Side-chain swaps in an antibody Fv against a PKD domain-containing protein

An arginine on a strand marks this site, offering both a positive charge and a long side chain to lie against. The target is a PKD domain-containing protein from Nocardioidaceae, and the binder is an antibody Fv. Every structure here, and every gain, loss or lack of change, is a computational estimate rather than a measurement.

Target sequence: MTPGLVLTALRRIGLPALEAHTQPADKTLVNFATIFYTDPQPFARTLTLLGRRVQVQARPASYTWHYGDGTSTTTATPGAPYPAKDVTHSYTDAHITVQASVDATYTARFRVGNGGWQDIADTVTITGPGSALRISEATAVLSGDY

Starting design: VH: QVQLQESGPGLVKPSETLSLTCTVSGFSVSDYEWHWVRQAPGKGLEWLGVILGDETTVYNTPFTSRLTISVDTSKNQFSLKLSSVTAADTAVYYCAREQDISALHWGQGTLVTVSS VL: EIVLTQSPDFQSVTPKEKVTITCRASQSVSKNLHWYQQKPDQSPKLLIKHVSELESGIPSRFSGSGSGTDFTLTINSLEAEDAATYYCQQSYKYPYTFGQGTKLEIK

Folding the sequences together gives this model.
Amino acid sequence: MTPGLVLTALRRIGLPALEAHTQPADKTLVNFATIFYTDPQPFARTLTLLGRRVQVQARPASYTWHYGDGTSTTTATPGAPYPAKDVTHSYTDAHITVQASVDATYTARFRVGNGGWQDIADTVTITGPGSALRISEATAVLSGDY
Amino acid sequence: QVQLQESGPGLVKPSETLSLTCTVSGFSVSDYEWHWVRQAPGKGLEWLGVILGDETTVYNTPFTSRLTISVDTSKNQFSLKLSSVTAADTAVYYCAREQDISALHWGQGTLVTVSS
Amino acid sequence: EIVLTQSPDFQSVTPKEKVTITCRASQSVSKNLHWYQQKPDQSPKLLIKHVSELESGIPSRFSGSGSGTDFTLTINSLEAEDAATYYCQQSYKYPYTFGQGTKLEIK
């Protein structure tokens, strides 16, 4: 039983893609620190490979945020909603809709039968789906009677 | 041979803690992922949570404040505690073993009635 | 959470007919979809795992198909013993969720 065979099985099962969430949701303002977060879960499966029972565990180890404006960052945390500000991004162009996403890079380990846990050196990166986010300007109050 | 057997009180008073144990035979409790699922009389199936081989737990959102799932490796058992119960918690409670790409293999189930 | 919607909720069927039960997921679950049979006063019994893999000891008249969001359980030539409630279940993400059930009755 090799790490490569277990990785092949994980790719066929499909590690979960993560959704990017924002605060504010769906719409934000230019130059506003928009909060980003996602909700990772533990992944554990029991498989039969080559007639052997194999337990597999995987967890996201890093998160690559694609903000949809051509920029990206990688964090070790999944972010969190307000009041946390672990992951934030400010947009500079208004009047656009971006597709924000987060890729999860998973580390994994496996156990054959009653044996010990073995770490898998290679990681698996799962691309997340786009979430639409509208970037607007604050309405200028001075357009009236200032 | 029966692999999973639920046990515990069939009657629990409101506001008290529902406590159940699943005894595992034929498998080590550390070798699989273990689930609790319930079914109110005449209703569908409701997933409560899972305990993994490393004792990590994941609970369904409505139960995160009331539910504890734990394992006792020396007795080859895993357990459920649900605090502050009401009549809405009356159900058949099933323990289940996860196998074969997350398919569930179920115990016999035990009815728990919440009533004064 | 991922909502699974089965159709129909209830069906009265004649023996030897073909029965089709559908399960629709609110988001893709890839192939992480399983089917269970539950007879009155019994625990659920695994029929089909991973969309289409028949569990050992289950008659070949049961089959499953689909992927992503749309899944089907088929019973070719229904037998009287197949009167039960059928559930789909997804294991793609926690919480695991079940369809609301499809009750099959004979005649």
């Amino acid at each position: 039983m090799t790490p490569g065979l277990v990785l092949t099985a994980l790719r066929r099962i499909g590690l979960p893609a993560l959704e990017a969430h924002t605060q504010p949701a769906d719409k934000t303002l230019v130059n506003f620190a928009t909060i980003f977060y996602t909700d990772p879960q533990p992944f554990a499966r029991t498989l039969t490979l080559l007639g052997r029972r194999v337990q597999v565990q995987a967890r996201p180890a890093s998160y690559t945020w694609h903000y949809g404006d051509g920029t990206s960052t990688t964090t070790a945390t999944p972010g969190a909603p307000y009041p946390a500000k672990d992951v934030t991004h400010s947009y500079t162009d208004a009047h656009i809709t971006v597709q924000a996403s987060v890729d999860a890079t998973y580390t994994a380990r496996f156990r054959v039968g009653n044996g010990g846990w073995q770490d898998i050196a290679d990681t698996v990166t799962i691309t997340g789906p786009g979430s639409a986010l509208r970037i607007s300007e604050a309405t200028a109050v001075l357009s009236g009677d200032y | 041979q029966v692999q999973l057997q639920e046990s515990g009180p069939g009657l629990v008073k409101p506001s008290e803690t529902l406590s159940l144990t699943c005894t595992v035979s034929g498998f080590s409790v550390s070798d699989y992922e273990w689930h609790w699922v319930r079914q109110a009389p005449g209703k569908g199936l409701e997933w409560l949570g899972v305990i993994l081989g490393d004792e990590t737990t994941v609970y369904n959102t409505p139960f995160t404040s009331r539910l504890t799932i734990s394992v006792d490796t020396s007795k080859n058992q895993f357990s459920l505690k649900l605090s502050s119960v009401t009549a809405a918690d009356t159900a058949v409670y099933y323990c289940a073993r996860e196998q074969d790409i997350s398919a569930l293999h179920w115990g016999q189930g035990t009815l728990v009635t919440v009533s004064s | 959470e991922i909502v699974l919607t089965q159709s129909p909720d209830f069906q009265s069927v004649t023996p030897k007919e073909k029965v089709t039960i559908t399960c629709r997921a609110s988001q893709s679950v890839s192939k992480n979809l399983h089917w269970y049979q539950q007879k009155p006063d019994q625990s659920p019994k695994l029929l089909i795992k991973h969309v289409s893999e028949l569990e050992s000891g289950i008659p070949s008249r049961f089959s499953g198909s689909g992927s992503g969001t749309d899944f089907t359980l088929t019973i070719n030539s229904l037998e009287a013993e197949d009167a039960a409630t059928y559930y789909c279940q997804q294991s793609y993400k926690y919480p695991y969720t079940f369809g609301q059930g499809t009750k099959l009755e004979i005649k």

That arginine is target Arg45, and the site also includes a neighbouring strand, a helical stretch at Arg12 and Ile13, and loops around Pro16 and Pro42. Binder residues are labelled heavy or light and numbered sequentially along each chain; all other residues are the target's. Each variant is built on the running best, initially the starting design, and compared with it.

Variant 1. The swaps are heavy S30A, heavy L52H and light Y92N. Heavy Ser30 grazes Gln55, heavy Leu52 lies against Pro42 and Ala44, and light Tyr92 rests on Pro16 while hydrogen bonding to the Ala17 backbone. The variant ranks worse. It cannot be placed reliably on the target, so the loss of nonpolar contact near the prolines is only a possible explanation.

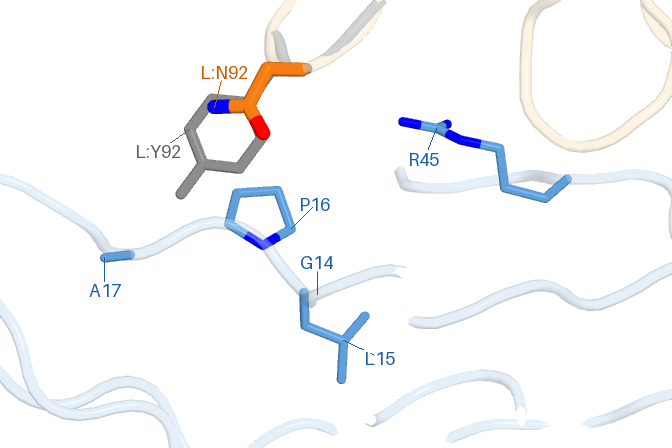
Light Y92N overlaid on the earlier pose near target Pro16, Ala17 and Arg45, with the old side chain gray, the new one orange and target residues blue. Dashes in these pictures mark polar contacts in a single prediction; the discussion ignores those that don't recur across predictions.

Variant 2. Heavy Q99D and S102G both fall in CDR-H3, where heavy Gln99 brushes Thr46 and heavy Ser102 presses against Arg45 and hydrogen bonds to it. Predicted binding is far stronger, and this becomes the running best. Both new residues touch Arg45 only lightly, and heavy Asp99 also skims Thr46. Elsewhere, the backbones of heavy Ser30 and Tyr32 gain hydrogen bonds to Gln55 and Thr46 respectively, and heavy Asp31 now bonds Gln55 through its side chain instead of its backbone. Extra room and negative charge near Arg45 may let the loops settle better, though the two effects cannot be separated.

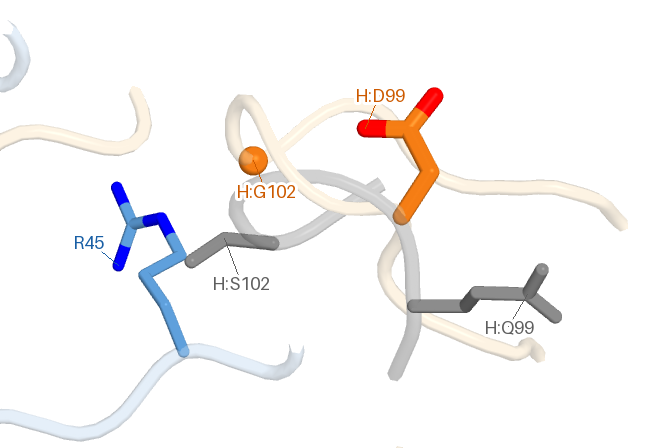
Heavy S102G and Q99D with target Arg45.

Variant 3. Heavy Y32E is paired with light K93I. Heavy Tyr32 contacts and hydrogen bonds to Thr46 and Arg53, while light Lys93 lies along Pro16 and bonds the Ala17 backbone. Predicted affinity is lower. Heavy Glu32 forms a salt bridge with Arg53, but heavy Asp31 loses its own, and heavy Arg97 now sits near that like charge. Light Ile93 keeps the Pro16 contact without the hydrogen bond. The new bridge seems merely to replace an old one, leaving the other costs unpaid.

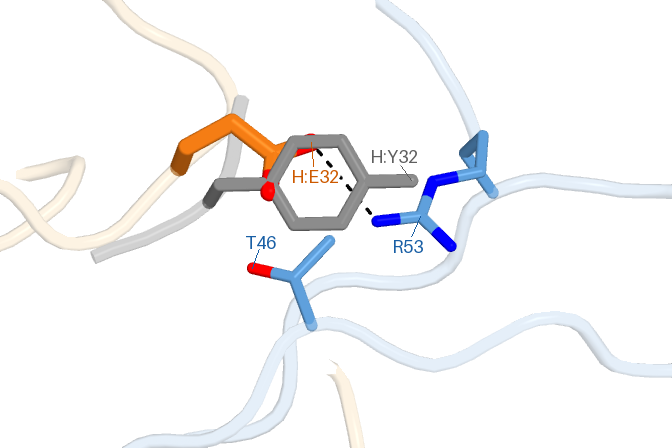
Heavy Y32E with target Thr46 and Arg53.

Variant 4. Heavy F27W enlarges a ring that leans on Arg53, and heavy G102D replaces the glycine at the edge of Arg45. The modelled interface deteriorates sharply. The binder adopts a different pose, with heavy Trp27 making no lasting contact and heavy Asp102 just reaching Met1 and Gln118. An acid near Arg45 looks attractive, but one or both larger side chains may not fit the earlier arrangement.

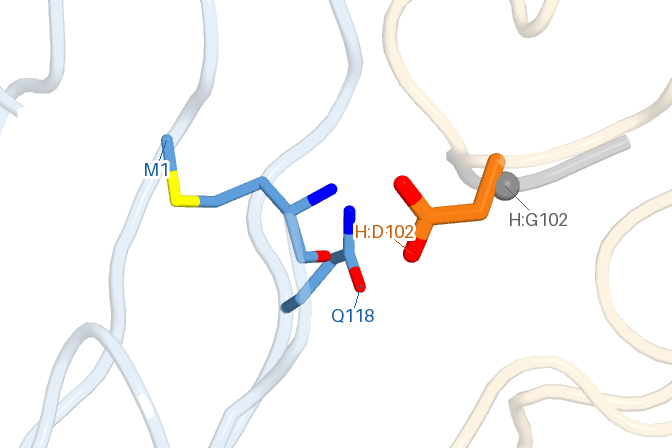
Heavy G102D with target Met1 and Gln118, the old binder overlaid on the variant's pose.

Variant 5. Heavy L52N and E98T replace a leucine resting on Ala44 and a glutamate that forms a salt bridge with Arg45. This variant ranks far worse. No dependable pose emerges, but giving up a charge pair and a nonpolar contact together is a plausible cause.

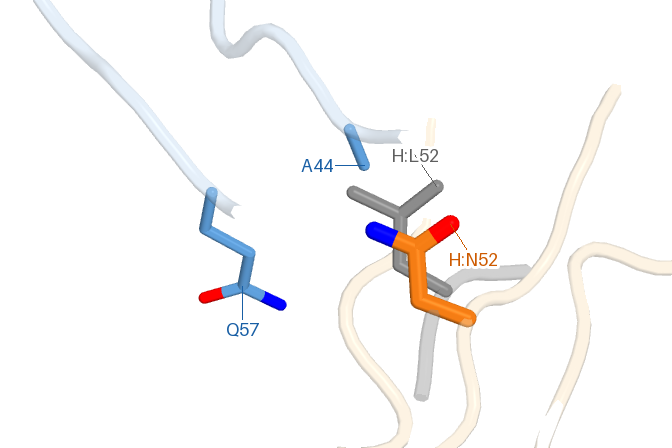
Heavy L52N overlaid on the earlier pose, with target Ala44 and Gln57.

Variant 6. Heavy L52I, heavy D99L and light K93S come together. Heavy Leu52 meets Ala44, heavy Asp99 skirts Arg45 and Thr46, and light Lys93 engages Pro16 and Ala17. Predicted binding is much weaker, and the binder's placement is uncertain. Even the mild-looking isoleucine moves a branch closer to the backbone, although the lost acid or lysine could equally be responsible.

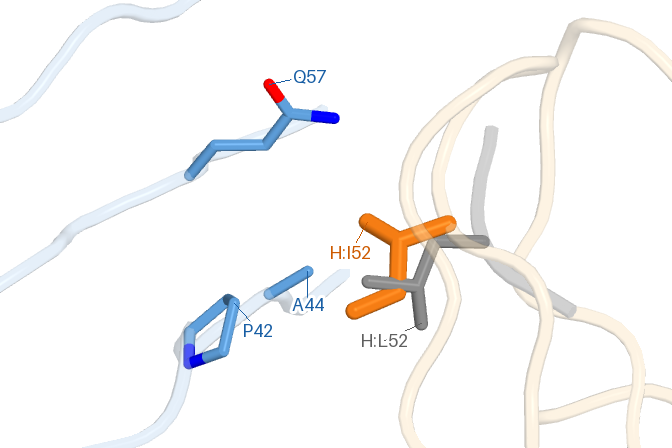
Heavy L52I with target Pro42, Ala44 and Gln57.

Variant 7. The swaps are heavy V58M, heavy D100Y and light Y94V. Heavy Val58 touches Pro42, heavy Asp100 touches Leu47, and light Tyr94 lies against Gln41, bonding it through its own backbone. Predicted affinity is far lower. With no trustworthy pose, crowding by the larger heavy-chain residues and loss of the light-chain ring remain guesses.

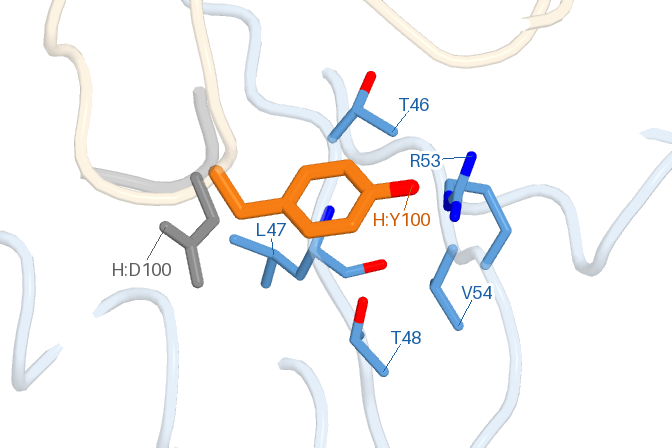
Heavy D100Y overlaid on the earlier pose, with target Thr46, Leu47 and Arg53.

Variant 8. Heavy L52F and light K93R change the leucine on Ala44 and the lysine at Pro16 and Ala17. The variant ranks better, and both swaps enter the running best. Heavy Phe52 spreads across Pro42, Phe43 and Ala44, and heavy Thr56 also reaches Pro42. Light Arg93 keeps the Ala17 bond but leaves Pro16. Broader coverage of the nonpolar patch is a likely reason, though neither swap is tested alone.

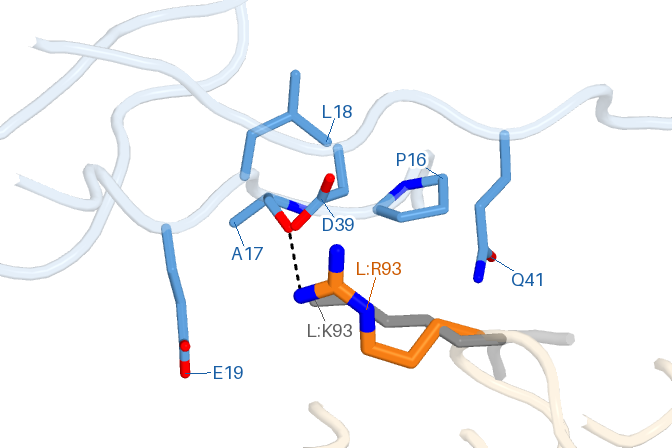
Light K93R with target Pro16, Ala17, Glu19 and Gln41.

Variant 9. Heavy E33N and G53F accompany light R93K. Heavy Glu33 sits against Ala44 and Arg45 and hydrogen bonds to Thr46, heavy Gly53 hardly reaches Gln55, and light Arg93 bonds the Ala17 backbone. The modelled interface improves, and all three swaps are carried forward. Heavy Phe53 nestles among Ala44, Arg45, Gln55, Gln57 and Trp117, heavy Asn33 bonds the Ala44 backbone, and light Lys93 regains Pro16. Heavy Asp100 also gains a salt bridge with Arg12. The ring probably fills space that glycine leaves empty, perhaps helped by the smaller residue at heavy 33.

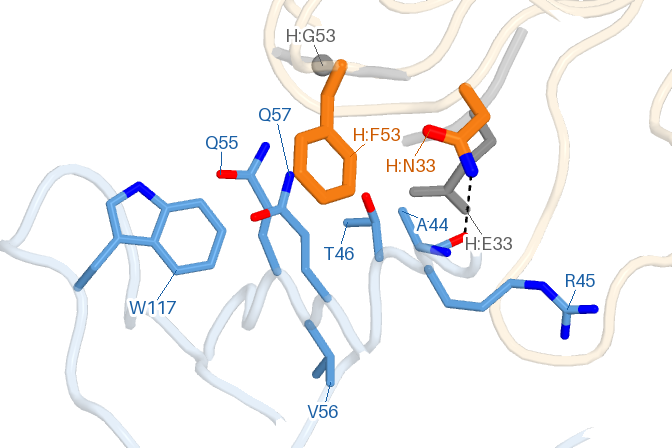
Heavy G53F and E33N with target Ala44, Arg45, Gln55, Gln57 and Trp117.

Variant 10. Heavy N33F and light K93Y put rings in place of side chains that hydrogen bond to the target backbone, at Ala44 and Ala17 respectively. Predicted binding is far weaker, with no reliable pose. Phenylalanine cannot make the asparagine's bond and may be too bulky here, while the tyrosine's share is unknown.

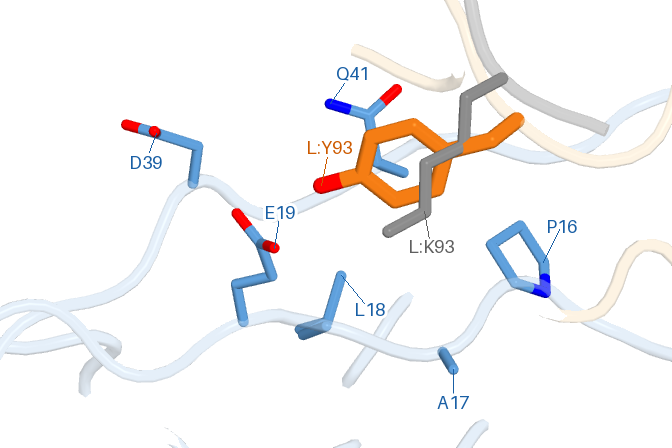
Light K93Y with target Pro16, Ala17, Glu19 and Gln41.

Variant 11. This variant carries heavy Y32A, heavy E98R and light S91N. Heavy Tyr32 rests on Thr46, heavy Glu98 pairs with Arg45, and the light Ser91 backbone bonds that same arginine. It ranks far worse, and its contacts cannot be read with confidence. Placing a positive charge against Arg45 probably turns attraction into repulsion, and removing the ring may add to the cost.

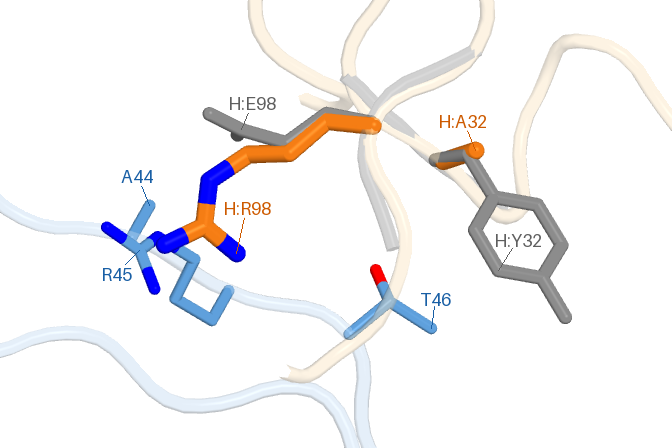
Heavy E98R and Y32A overlaid on the earlier pose, with target Ala44, Arg45 and Thr46.

Variant 12. Heavy F53Y adds a hydroxyl to the ring beside Ala44 and Trp117, while heavy E98K replaces the salt-bridge partner of Arg45. Predicted affinity is much lower, and the pose is unresolved. Every swap tried at heavy 98 removes the acid and accompanies a large drop, which suggests that the charge matters. The hydroxyl cannot be judged separately.

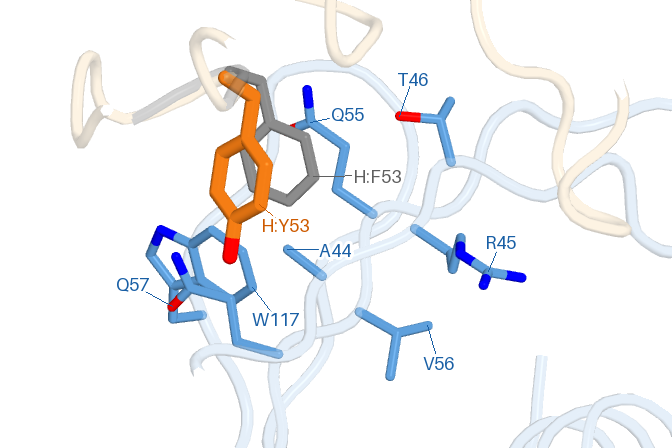
Heavy F53Y overlaid on the earlier pose, with target Ala44, Gln55, Gln57 and Trp117.

Variant 13. Heavy D31I joins light K93S. Heavy Asp31 forms a salt bridge with Arg53 and uses its backbone to bond Thr46 and Gln55, while light Lys93 holds Pro16 and Ala17. The modelled interface deteriorates greatly. The binder shifts, neither new residue keeps a consistent contact, and heavy Ile101 loses its backbone bond to Arg45. Removing polar anchors from both chains may be what lets it slide.

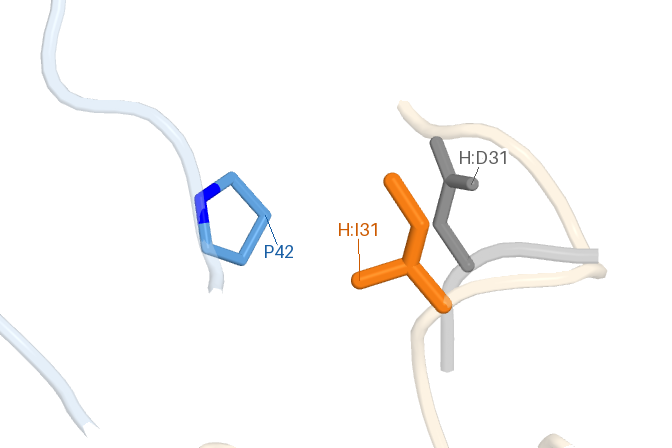
Heavy D31I with target Pro42, the old binder overlaid on the variant's pose.

Variant 14. Heavy N33D and V58K replace the asparagine bonded to the Ala44 backbone and the valine against Pro42. The result ranks far worse and has no dependable pose. Aspartate lacks the amide's hydrogen-bond donor, and lysine brings charge to a nonpolar contact, so either could be at fault.

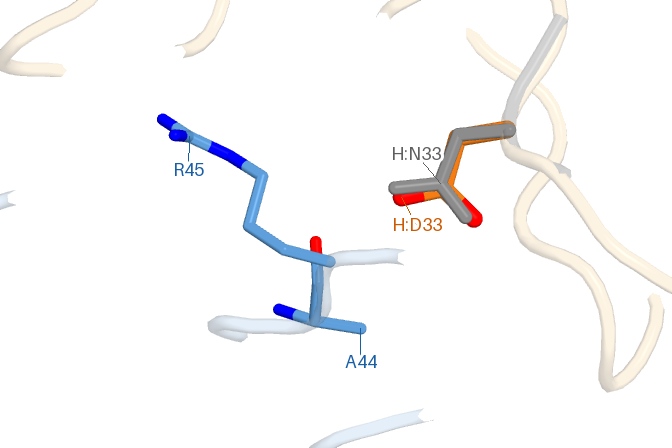
Heavy N33D overlaid on the earlier pose, with target Ala44 and Arg45.

Variant 15. The swaps are heavy D31Y, heavy D54N and light S91D. Heavy Asp31 pairs with Arg53, heavy Asp54 hydrogen bonds to Gln57, and the light Ser91 backbone bonds Arg45. Predicted binding is much weaker. Heavy Tyr31 keeps the backbone bonds and adds a hydrogen bond to Asn114 but has no salt bridge, and heavy Asn54 only grazes Gln57. Light Asp91 forms a salt bridge with Arg45, yet heavy Asp100 loses its links to Arg45 and Arg12, and heavy Ser30 its bond to Gln55. The new contacts apparently fail to repay the disrupted network.

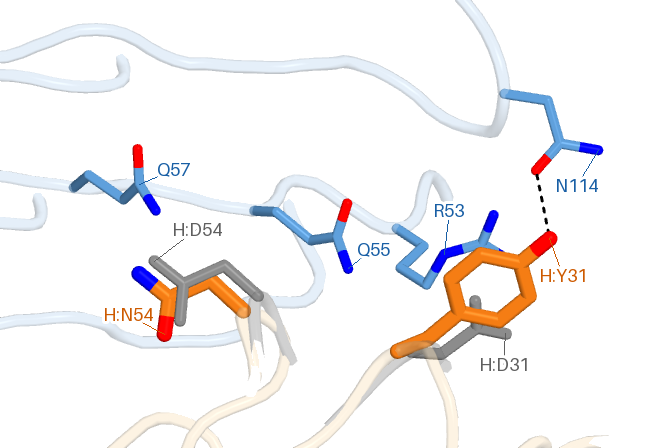
Heavy D31Y and D54N with target Arg53, Gln55, Gln57 and Asn114.

Variant 16. Light E53W and Y94H replace a glutamate paired with Arg12 and the tyrosine lying on Gln41. Predicted affinity is far lower. The pose moves, and neither new residue stays in touch with the target. Arg12 also loses its bonds with heavy Asp100 and light His50, and Arg45 its bond with heavy Ile101. The two original residues may help orient the whole Fv.

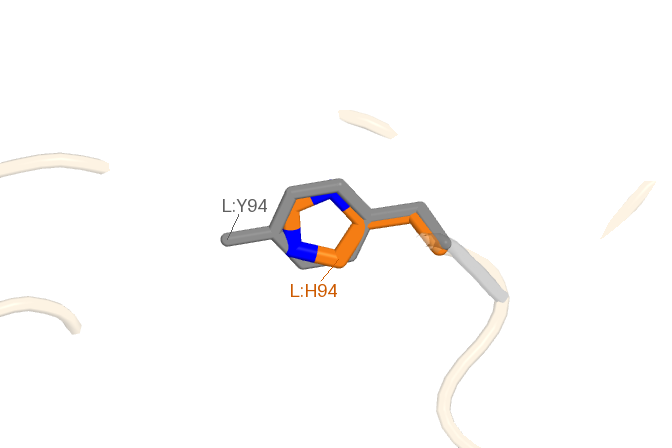
Light Y94H, the old binder overlaid on the variant's pose, with no target residue near enough to draw.

Variant 17. Heavy D100N, heavy I101L and light K93Q are all modest changes in size. Heavy Asp100 pairs with Arg12 and touches Leu47, heavy Ile101 rests on Ile13, and both bond Arg45 through their backbones. Light Lys93 meets Pro16 and Ala17. The variant ranks far worse. Heavy Asn100 retains only Leu47, while heavy Leu101 and light Gln93 make just glancing contacts. Similar size seems insufficient where charge and branching position the loops.

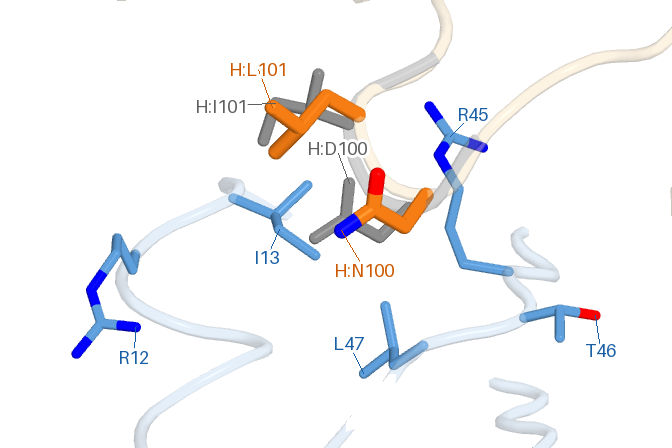
Heavy D100N and I101L with target Arg12, Ile13, Arg45 and Leu47.

The best design overall is variant 9, which ranks far better than the start. It carries heavy E33N, L52F, G53F, Q99D and S102G, with the light chain back at its starting sequence, and its interface is predicted with confidence.

Final design: VH: QVQLQESGPGLVKPSETLSLTCTVSGFSVSDYNWHWVRQAPGKGLEWLGVIFFDETTVYNTPFTSRLTISVDTSKNQFSLKLSSVTAADTAVYYCAREDDIGALHWGQGTLVTVSS VL: EIVLTQSPDFQSVTPKEKVTITCRASQSVSKNLHWYQQKPDQSPKLLIKHVSELESGIPSRFSGSGSGTDFTLTINSLEAEDAATYYCQQSYKYPYTFGQGTKLEIK

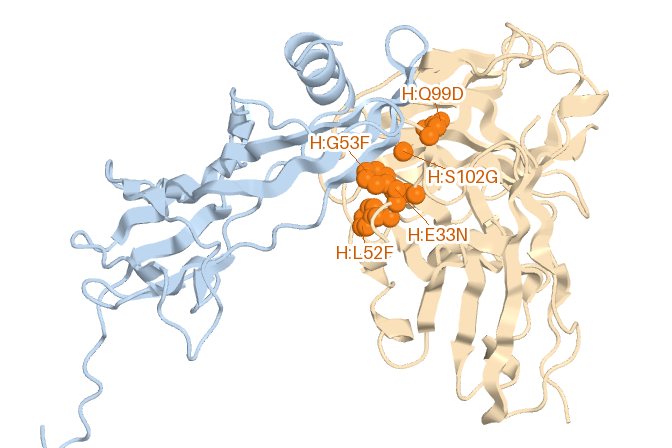
The whole final complex, with the target pale blue, the binder pale orange and side chains that differ from the start as orange spheres.

For this target, the predictions favor well-placed acids facing its arginines: heavy Glu98 for Arg45, heavy Asp31 for Arg53, and heavy Asp100 with light Glu53 for Arg12. Arg45 is further held by light Tyr96 and the backbones of heavy Asp100, heavy Ile101 and light Ser91. Nearby, aspartate at heavy 99 and glycine at heavy 102 are favored as a pair.

They also favor phenylalanines at heavy 52 and 53, covering the surface around Pro42, Ala44 and Trp117, with a small neutral amide at heavy 33. Branched nonpolar residues at heavy 58 and 101 meet Pro42 and Ile13, while light Tyr92, Lys93 and Tyr94 hold the loops at Pro16, Ala17 and Gln41.

The predictions disfavor removing or reversing those acids, adding bulk at heavy 33 or 102, making heavy 52 polar, and gaining a salt bridge at the expense of existing bonds. Because every variant combines swaps, these preferences are firmer for the combinations than for any single position.